Designing a minibinder for the N-acyltransferase YncA

How does a small helical protein cover a surface that is partly greasy and partly charged? This site on the N-acyltransferase YncA mixes valines from strands and a helix with arginines, a glutamate and a glutamine. Burying nonpolar side chains is generally favorable, but polar groups that give up their water need new partners.

The target sequence: MDVRVATPDDAEAIAAIWNAEIRSGVSTFTTVEKTPQDVVRAIKGAEVFLVAAQGAAVLGFGTYGAFRGGPGYSATVEHTVYLTKGARGCGLGRRLMARLETVARVQGHHVMVAAVGSENAAGVAFHKALGFQQVGRLAQVGRKFDRWMDLILLQKML

The starting binder, 94 residues long: GAKEILERFKEALEAGENPEEAAELMAEGLKTALEVEKNEEVGKEFVRALLDAKNYKFRIAVFRKASALLLKNEEYDVANFLYAVFEKELKKRQ

Here is the predicted structure of the unmutated complex.
């Protein structure tokens, strides 16, 4: 297993992982699935986009973007990390996040923010284990599966 | 070759004045070392030289610009090398 830079050739595998969470997961509130072309655009537009792979098999991905618009927020990023279910619990998420955090730091960023749906208890625990600190809970800001959902905010100093 | 570019890169780092020039030398040098000469050890020397740069703000600017150049030019394997070696070299310095 290895963490590496994503390429456009990874786009279908990345879309499949992302769309599994969009369709049936609580890790994201969006319900609009990604096309491979959407993913290619995301890869090319990102400061960094990583995959965790075992040979040709993509098992997860991670990237970050702006936390908020405006020059005062330019050193704060918000990340997205998703793994396939079969890849969870073996340290792959930790390795992916370690590389992502390192790149963010050497790019001059100061804070990384995680926004995690409150029903994603494993995701909250994952981030806390990595040294993120919960800093807020936004009640009922998301809607999915015909119910209101809270968003938990965590942050880590880089 | 890559070693000649490396010496120019080190001079640019010592001067600390033009991060665009240093980043171009780094991107060109890494590509030449890895893709033309197949010499990963010279590639690692570029990363070490950047990490040893005394001016932290200049180092960040060079890294950002070099990374952006590699990705813009679709040099994904070279960018991956940059990140992986940077991570490993940072760990050695802890």
């Amino acid at each position: 297993m290895d963490v590496r830079v994503a390429t456009p050739d990874d786009a279908e595998a990345i879309a499949a992982i992302w769309n599994a969470e969009i369709r049936s997961g609580v890790s994201t509130f969006t319900t609009v699935e990604k096309t491979p072309q959407d993913v290619v655009r995301a890869i090319k537009g990102a400061e960094v986009f990583l995959v965790a792979a075992q040979g040709a098999a993509v098992l997860g991905f991670g990237t970050y973007g702006a936390f908020r618009g405006g020059p005062g927020y330019s050193a704060t990023v918000e990340h997205t990390v998703y793994l396939t279910k079969g890849a969870r619990g073996c340290g792959l998420g930790r390795r992916l996040m370690a590389r992502l955090e390192t790149v963010a730091r050497v790019q001059g960023h100061h804070v990384m923010v995680a926004a995690v749906g409150s029903e994603n208890a494993a995701g909250v625990a994952f981030h806390k284990a990595l040294g993120f600190q919960q800093v807020g809970r936004l009640a009922q800001v998301g809607r999915k599966f015909d119910r209101w959902m809270d968003l938990i905010l965590l942050q880590k100093m880089l | 070759g890559a070693k000649e570019i490396l010496e120019r890169f080190k001079e640019a780092l010592e001067a600390g004045e033009n991060p665009e020039e240093a980043a171009e030398l780094m991107a060109e040098g890494l590509k030449t070392a890895l893709e033309v000469e197949k010499n990963e050890e010279v590639g690692k020397e570029f990363v070490r030289a950047l990490l040893d740069a005394k001016n932290y703000k200049f180092r960040i600017a060079v890294f950002r610009k070099a990374s952006a150049l590699l990705l813009k030019n679709e040099e994904y394997d070279v960018a991956n090398f940059l990140y992986a070696v940077f991570e490993k070299e940072l760990k050695k310095r802890q």

All structures here are modeled, so every effect on binding is a prediction and not a measurement. Each candidate makes replacements in the binder and is compared with the running best, initially the starting design.

What's Y56R+K88E likely to do to binding? Likely enhance it. Binder Tyr56 only grazes target Arg105, Arg56 makes no lasting contact, and position 88 makes none before or after. The contacts do not explain the gain, and neither replacement can be credited alone. Both enter the running best.

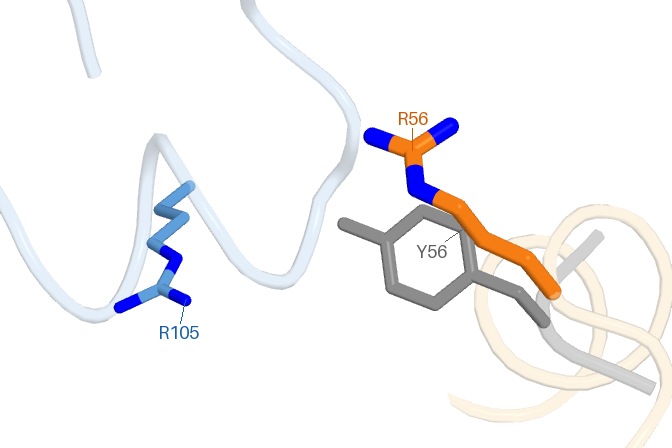
Y56R near target Arg105, with the old side chain in gray, the new one in orange and the target in blue. Throughout, dashed lines are the polar contacts of just the one model drawn; the description keeps to bonds found in a majority of the models.

Would the N80T variant be a stronger or a weaker candidate for binding the target? Stronger, it seems. Like asparagine, threonine lies against target Arg4 and hydrogen-bonds to the backbone of target Val5, though it gives up packing against that valine. Binder Tyr83 now reaches target Arg99, and binder Glu87 reaches target Ala98, so the compact, branched side chain may let their shared helix settle better. N80T is carried forward.

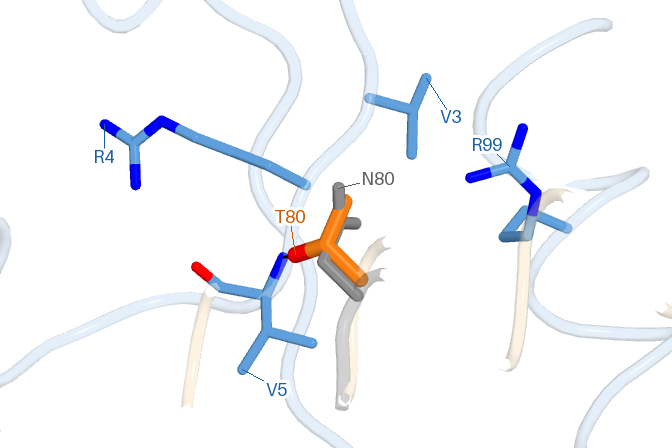
N80T with target Val3, Arg4, Val5 and Arg99.

Is F63L+Y83E likely to strengthen binding? No, it probably weakens it greatly. Binder Leu63 still meets target Val106 and Gln107. But where binder Tyr83 touches target Val5, Val48, Leu50, Arg99 and Val103, Glu83 keeps only Val103. The salt bridge from binder Arg64 to target Glu47 also disappears. A carboxylate among greasy side chains is a plausible cause, although F63L may contribute.

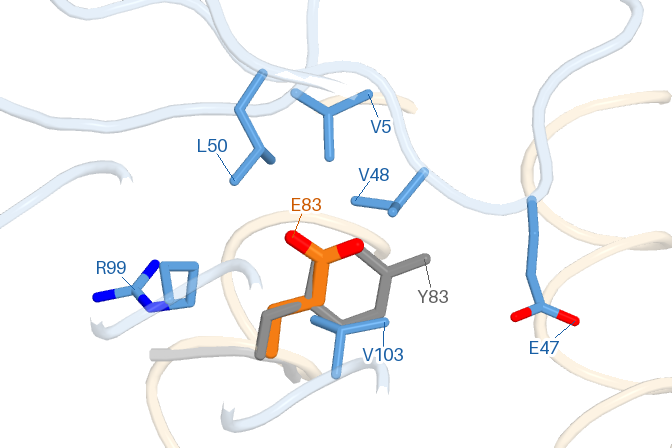
Y83E with target Val5, Glu47, Val48, Leu50, Arg99 and Val103.

What's K44E+R56K likely to do to binding? Likely nothing. One replacement reverses a charge and the other preserves one, but neither position engages the target in either form. The running best stands.

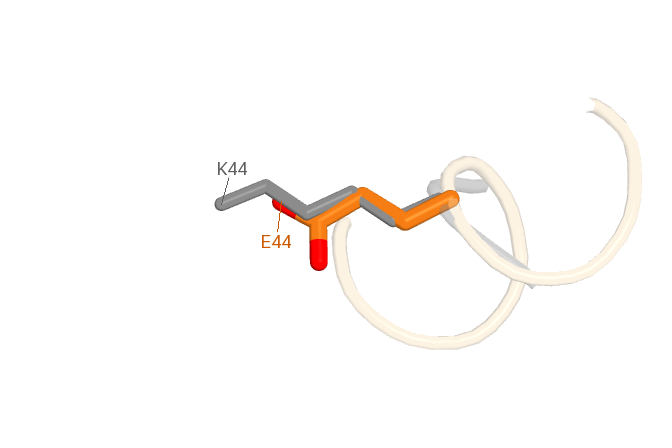
K44E, with no target residue close enough to draw.

Would R64K make a stronger or a weaker candidate? Neither; predicted binding seems equivalent. Binder Arg64 pairs with target Glu47, rests against target Gln107 and hydrogen-bonds to that glutamine's backbone. Lysine retains only the packing, which suggests that these polar links add little, perhaps because water competes for them. Arg64 stays.

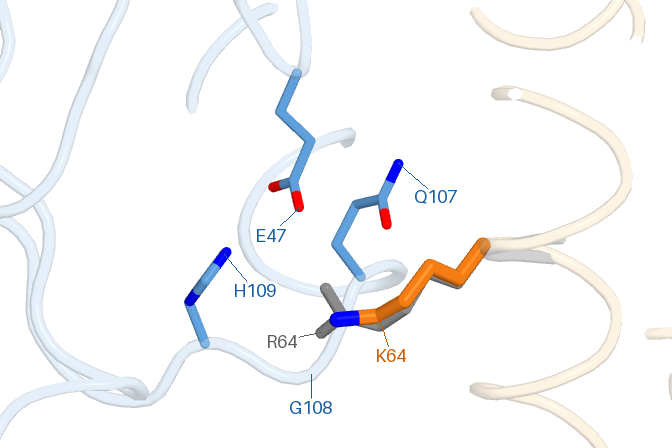
R64K with target Glu47, Gln107, Gly108 and His109.

Is A27H+Y83F likely to strengthen binding? No, it is probably neutral. Binder position 27 stays clear of the target, while Phe83 keeps the tyrosine's partners except target Leu50. Binder Phe63 gains target Val103 and binder Ser67 hydrogen-bonds to target Gln107, but the bridge to target Glu47 goes. These shifts may balance, and neither replacement is kept.

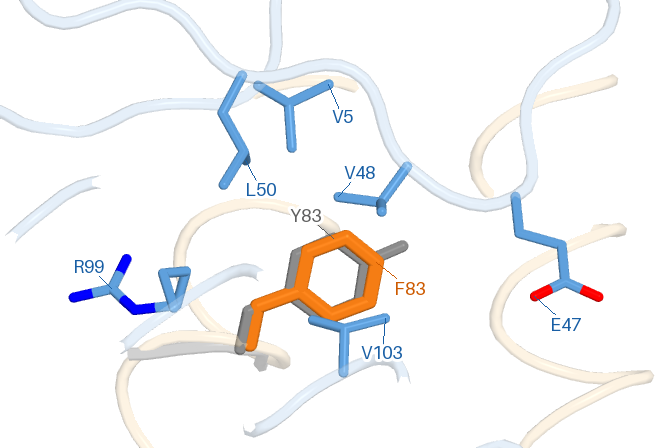
Y83F with target Val5, Glu47, Val48, Leu50, Arg99 and Val103.

What's Y83V likely to do to binding? Likely diminish it. Valine still touches target Arg99 and Val103 but loses the strand residues Val5, Val48 and Leu50. Binder Tyr76 also leaves target Val5, and the bridge to target Glu47 breaks. Being nonpolar is apparently not enough: this position seems to need the reach of a ring to span the target's helix and strands.

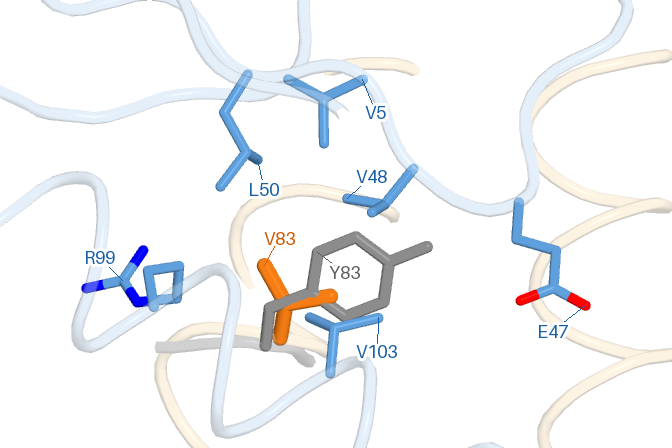
Y83V with target Val5, Glu47, Val48, Leu50, Arg99 and Val103.

Would Y83F alone be a stronger or a weaker candidate? Neither; it is predicted to bind equally well. The ring holds target Val5, Val48 and Val103 while releasing Leu50 and Arg99, and binder Ser67 again bonds to target Gln107. The hydroxyl therefore looks dispensable as long as a ring covers the valines. The running best retains Tyr83.

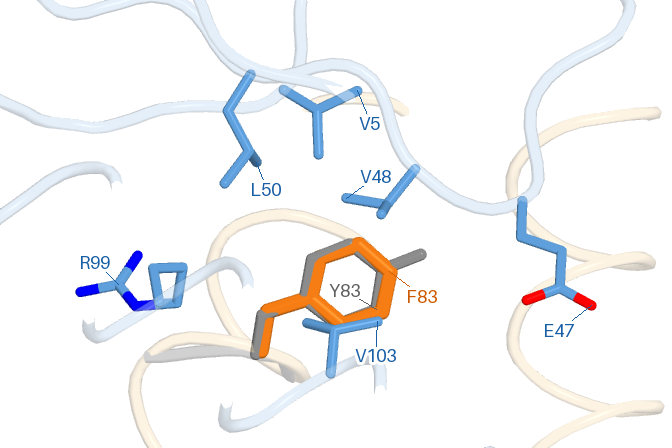
Y83F beside target Val5, Glu47, Val48, Leu50, Arg99 and Val103.

Is I60L+A84L likely to strengthen binding? No, it probably weakens it sharply. Binder Leu60 adds target Gln107 to the existing Gly108 contact, and Leu84, like alanine, only brushes target Arg99. Binder Tyr83 loses target Arg99, and binder Glu87 loses target Ala98. Altered bulk may shift how the helices sit, but these modest changes do not account for so large a drop.

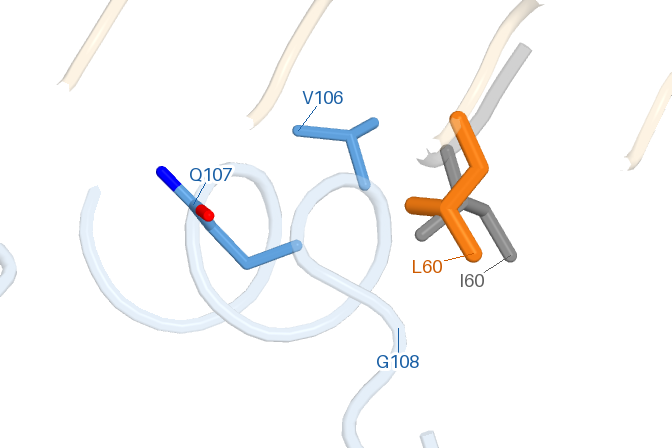
I60L with target Val106, Gln107 and Gly108.

What's R64K+T80N likely to do to binding? Likely diminish it. Lys64 again sheds the arginine's polar links. Asn80 regains packing against target Val5, yet binder Tyr83 and Glu87 let go of target Arg99 and Ala98, respectively. Since R64K alone is neutral and N80T alone helps, losing the threonine is the probable cause.

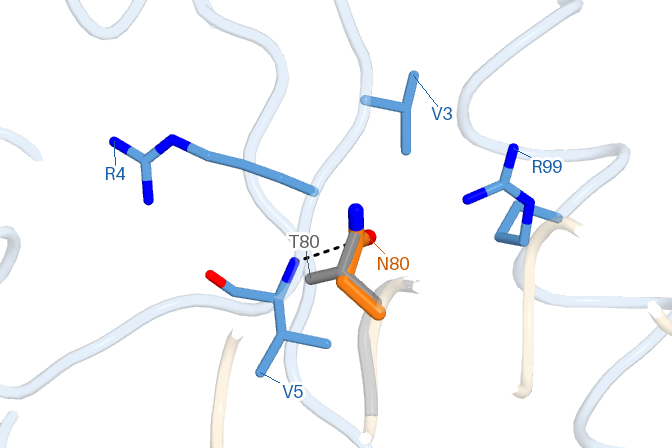
T80N with target Val3, Arg4, Val5 and Arg99.

Would I60Y+E87D be a stronger or a weaker candidate for binding? Much weaker, by prediction. Binder Tyr60 touches target Gln107 as well as Gly108. Binder Asp87 keeps the salt bridge to target Arg99 and adds a hydrogen bond to target Thr102, but falls short of Ala98. The ring may crowd the target's loop, or the shorter acid may strain the fit; this candidate cannot separate the two.

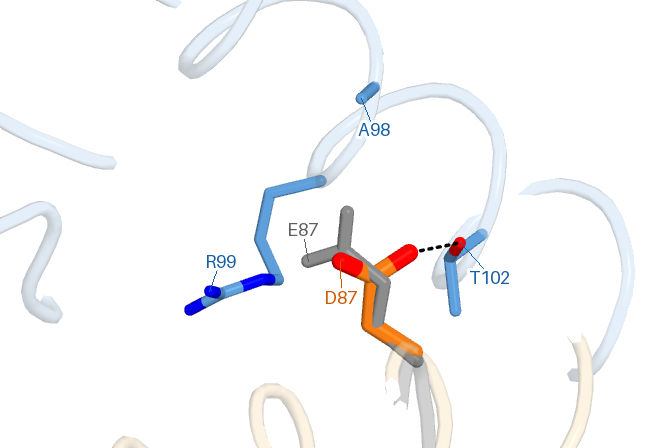
E87D with target Ala98, Arg99 and Thr102.

Is N39D+R48K likely to strengthen binding? No, probably neutral. Position 39 lies in a binder loop and position 48 in its third helix, both outside the interface. Binder Tyr83 slips off target Arg99 at no apparent cost, and the running best is unchanged.

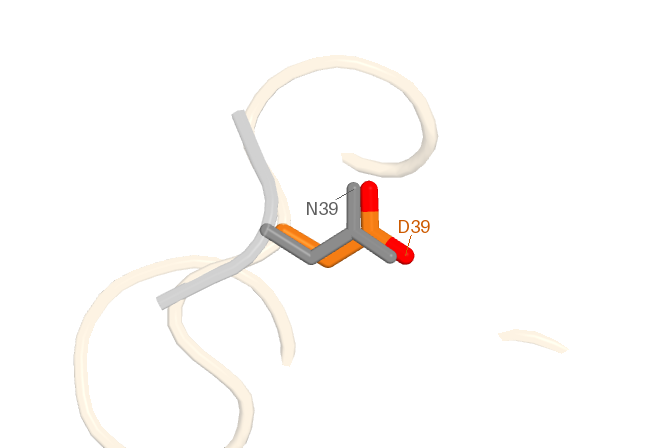
N39D, with no target residue near enough to show.

What's F63W+T80Q+Y83L likely to do to binding? Likely diminish it severely. Binder Phe63 sits against target Val106 and Gln107, whereas the larger tryptophan merely skims Val106. Leu83 retains only target Val5, although Gln80 preserves the hydrogen bond to that valine's backbone. New contacts with target His109 and Lys44 suggest a shifted binder, plausibly because both nonpolar replacements fit poorly, but the blame cannot be divided.

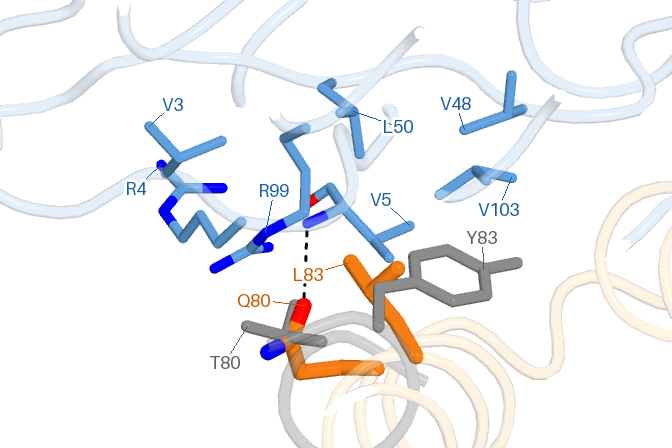
Y83L+T80Q with target Val3, Arg4, Val5, Val48, Leu50, Arg99 and Val103.

Would R64A+A84R+E87D be a stronger or a weaker candidate? Weaker, the prediction suggests. Binder Ala64 loses the bridge to target Glu47 and scarcely reaches target Gln107. Binder Arg84 lies against target Arg99, bringing like charges together, while Asp87 bonds to target Thr102 but no longer pairs with Arg99. Poorer charge matching overall may explain the loss.

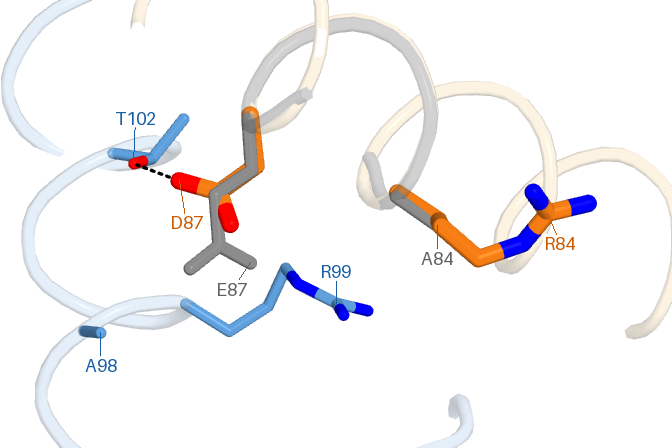
A84R+E87D with target Ala98, Arg99 and Thr102.

Is R64K+Y83F+F86L likely to strengthen binding? Yes, likely. Here Lys64 keeps the bridge to target Glu47, Phe83 covers target Val5, Val48, Arg99 and Val103, and Leu86 takes over the contact with target Val106. On the binder's neighboring helix, Ile60 and Ser67 pick up target Gln107, and Phe63 picks up target Val103. R64K and Y83F are each neutral alone, so the smaller leucine may permit a closer fit, though the gain could require the combination. All three join the running best.

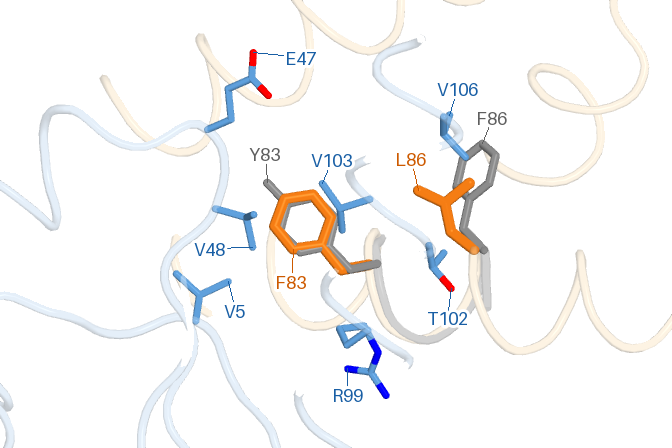
Y83F+F86L with target Val5, Glu47, Val48, Arg99, Thr102, Val103 and Val106.

What's R59M likely to do to binding? Likely nothing. Binder Arg59 has no stable partner on the target, while methionine reaches target Val106. Binder Phe63 and Leu86 already meet that valine, so there may be little left to bury. Arg59 stays.

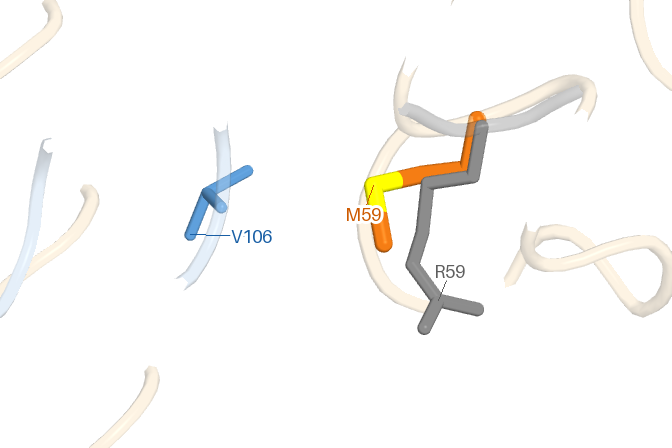
R59M with target Val106.

Would Y76H+A79I+E87T be a stronger or a weaker candidate? Weaker, it seems from the model. Binder Tyr76 spans target Val5, Thr7 and Pro8, but histidine keeps only Thr7. Thr87 hydrogen-bonds to target Thr102 while losing Ala98 and the Arg99 salt bridge, and binder Leu86 leaves target Val106. Ile79 meets target Val5 more fully than alanine does, apparently too little to compensate.

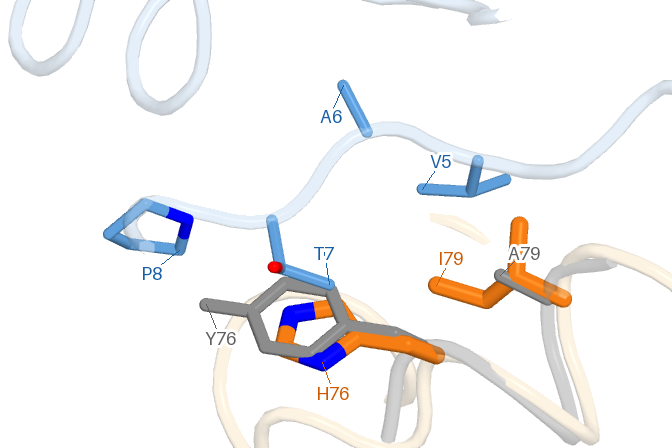
Y76H+A79I with target Val5, Ala6, Thr7 and Pro8.

Is K64N+Y76N+E87T likely to strengthen binding? No, it probably weakens it. Binder Asn64 trades the bridge to target Glu47 for a hydrogen bond to the backbone of target Gln107, and Thr87 offers target Arg99 a hydrogen bond in place of a charge pair. Asn76 loses target Pro8, and binder Ser67 loses its bond to Gln107. Reduced charge pairing and the missing ring may both matter. None of these replacements is kept.

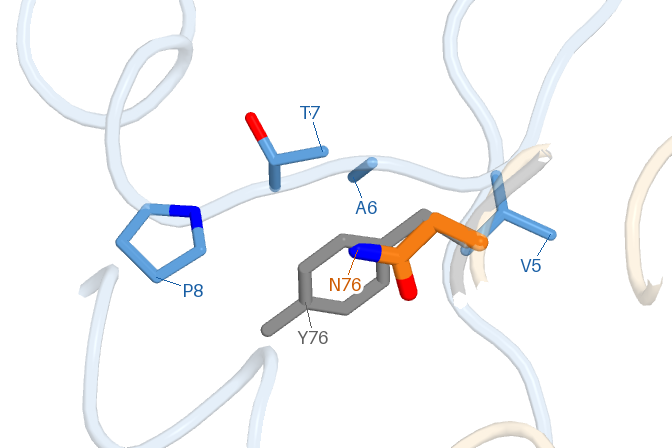
Y76N with target Val5, Ala6, Thr7 and Pro8.

The best design overall carries Y56R+R64K+N80T+Y83F+F86L+K88E and is predicted to bind far better than the start, with a confidently modeled interface.

Its sequence: GAKEILERFKEALEAGENPEEAAELMAEGLKTALEVEKNEEVGKEFVRALLDAKNRKFRIAVFKKASALLLKNEEYDVATFLFAVLEEELKKRQ

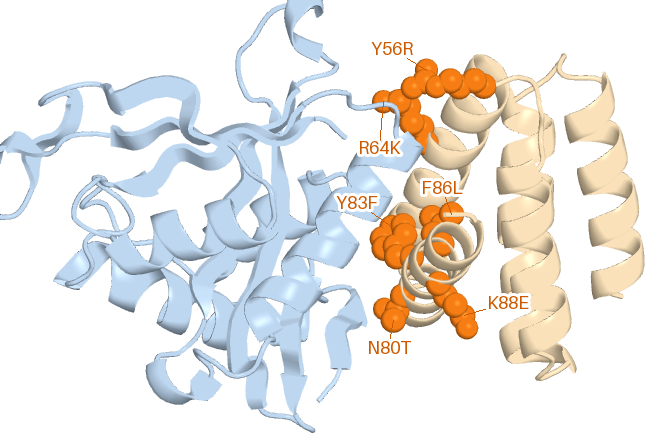
The final complex, with the target in pale blue, the binder in pale orange and the side chains that differ from the start as orange spheres.

The predictions favor a binder whose fourth and fifth helices cover YncA's valines with well-sized nonpolar side chains. Binder position 83 wants an aromatic ring, phenylalanine or tyrosine, over target Val5, Val48 and Val103. Binder Phe63 and Leu86 cover target Val106, Ile60 lies against target Gln107 and Gly108, and Tyr76 spans target Val5, Thr7 and Pro8.

Around that center, they favor threonine at binder position 80, bonded to the backbone of target Val5, and glutamate at 87, paired with target Arg99. Lysine or arginine serves at binder position 64 near target Glu47, and binder Ser67 adds a hydrogen bond to target Gln107.

They argue most directly against a small side chain at binder position 83 and a return to asparagine at 80. With less certainty, because the evidence comes from combined replacements, they also discourage glutamate or leucine at 83, leucine or tyrosine at 60, replacing Phe63 or Tyr76, enlarging Ala84 and shortening Glu87.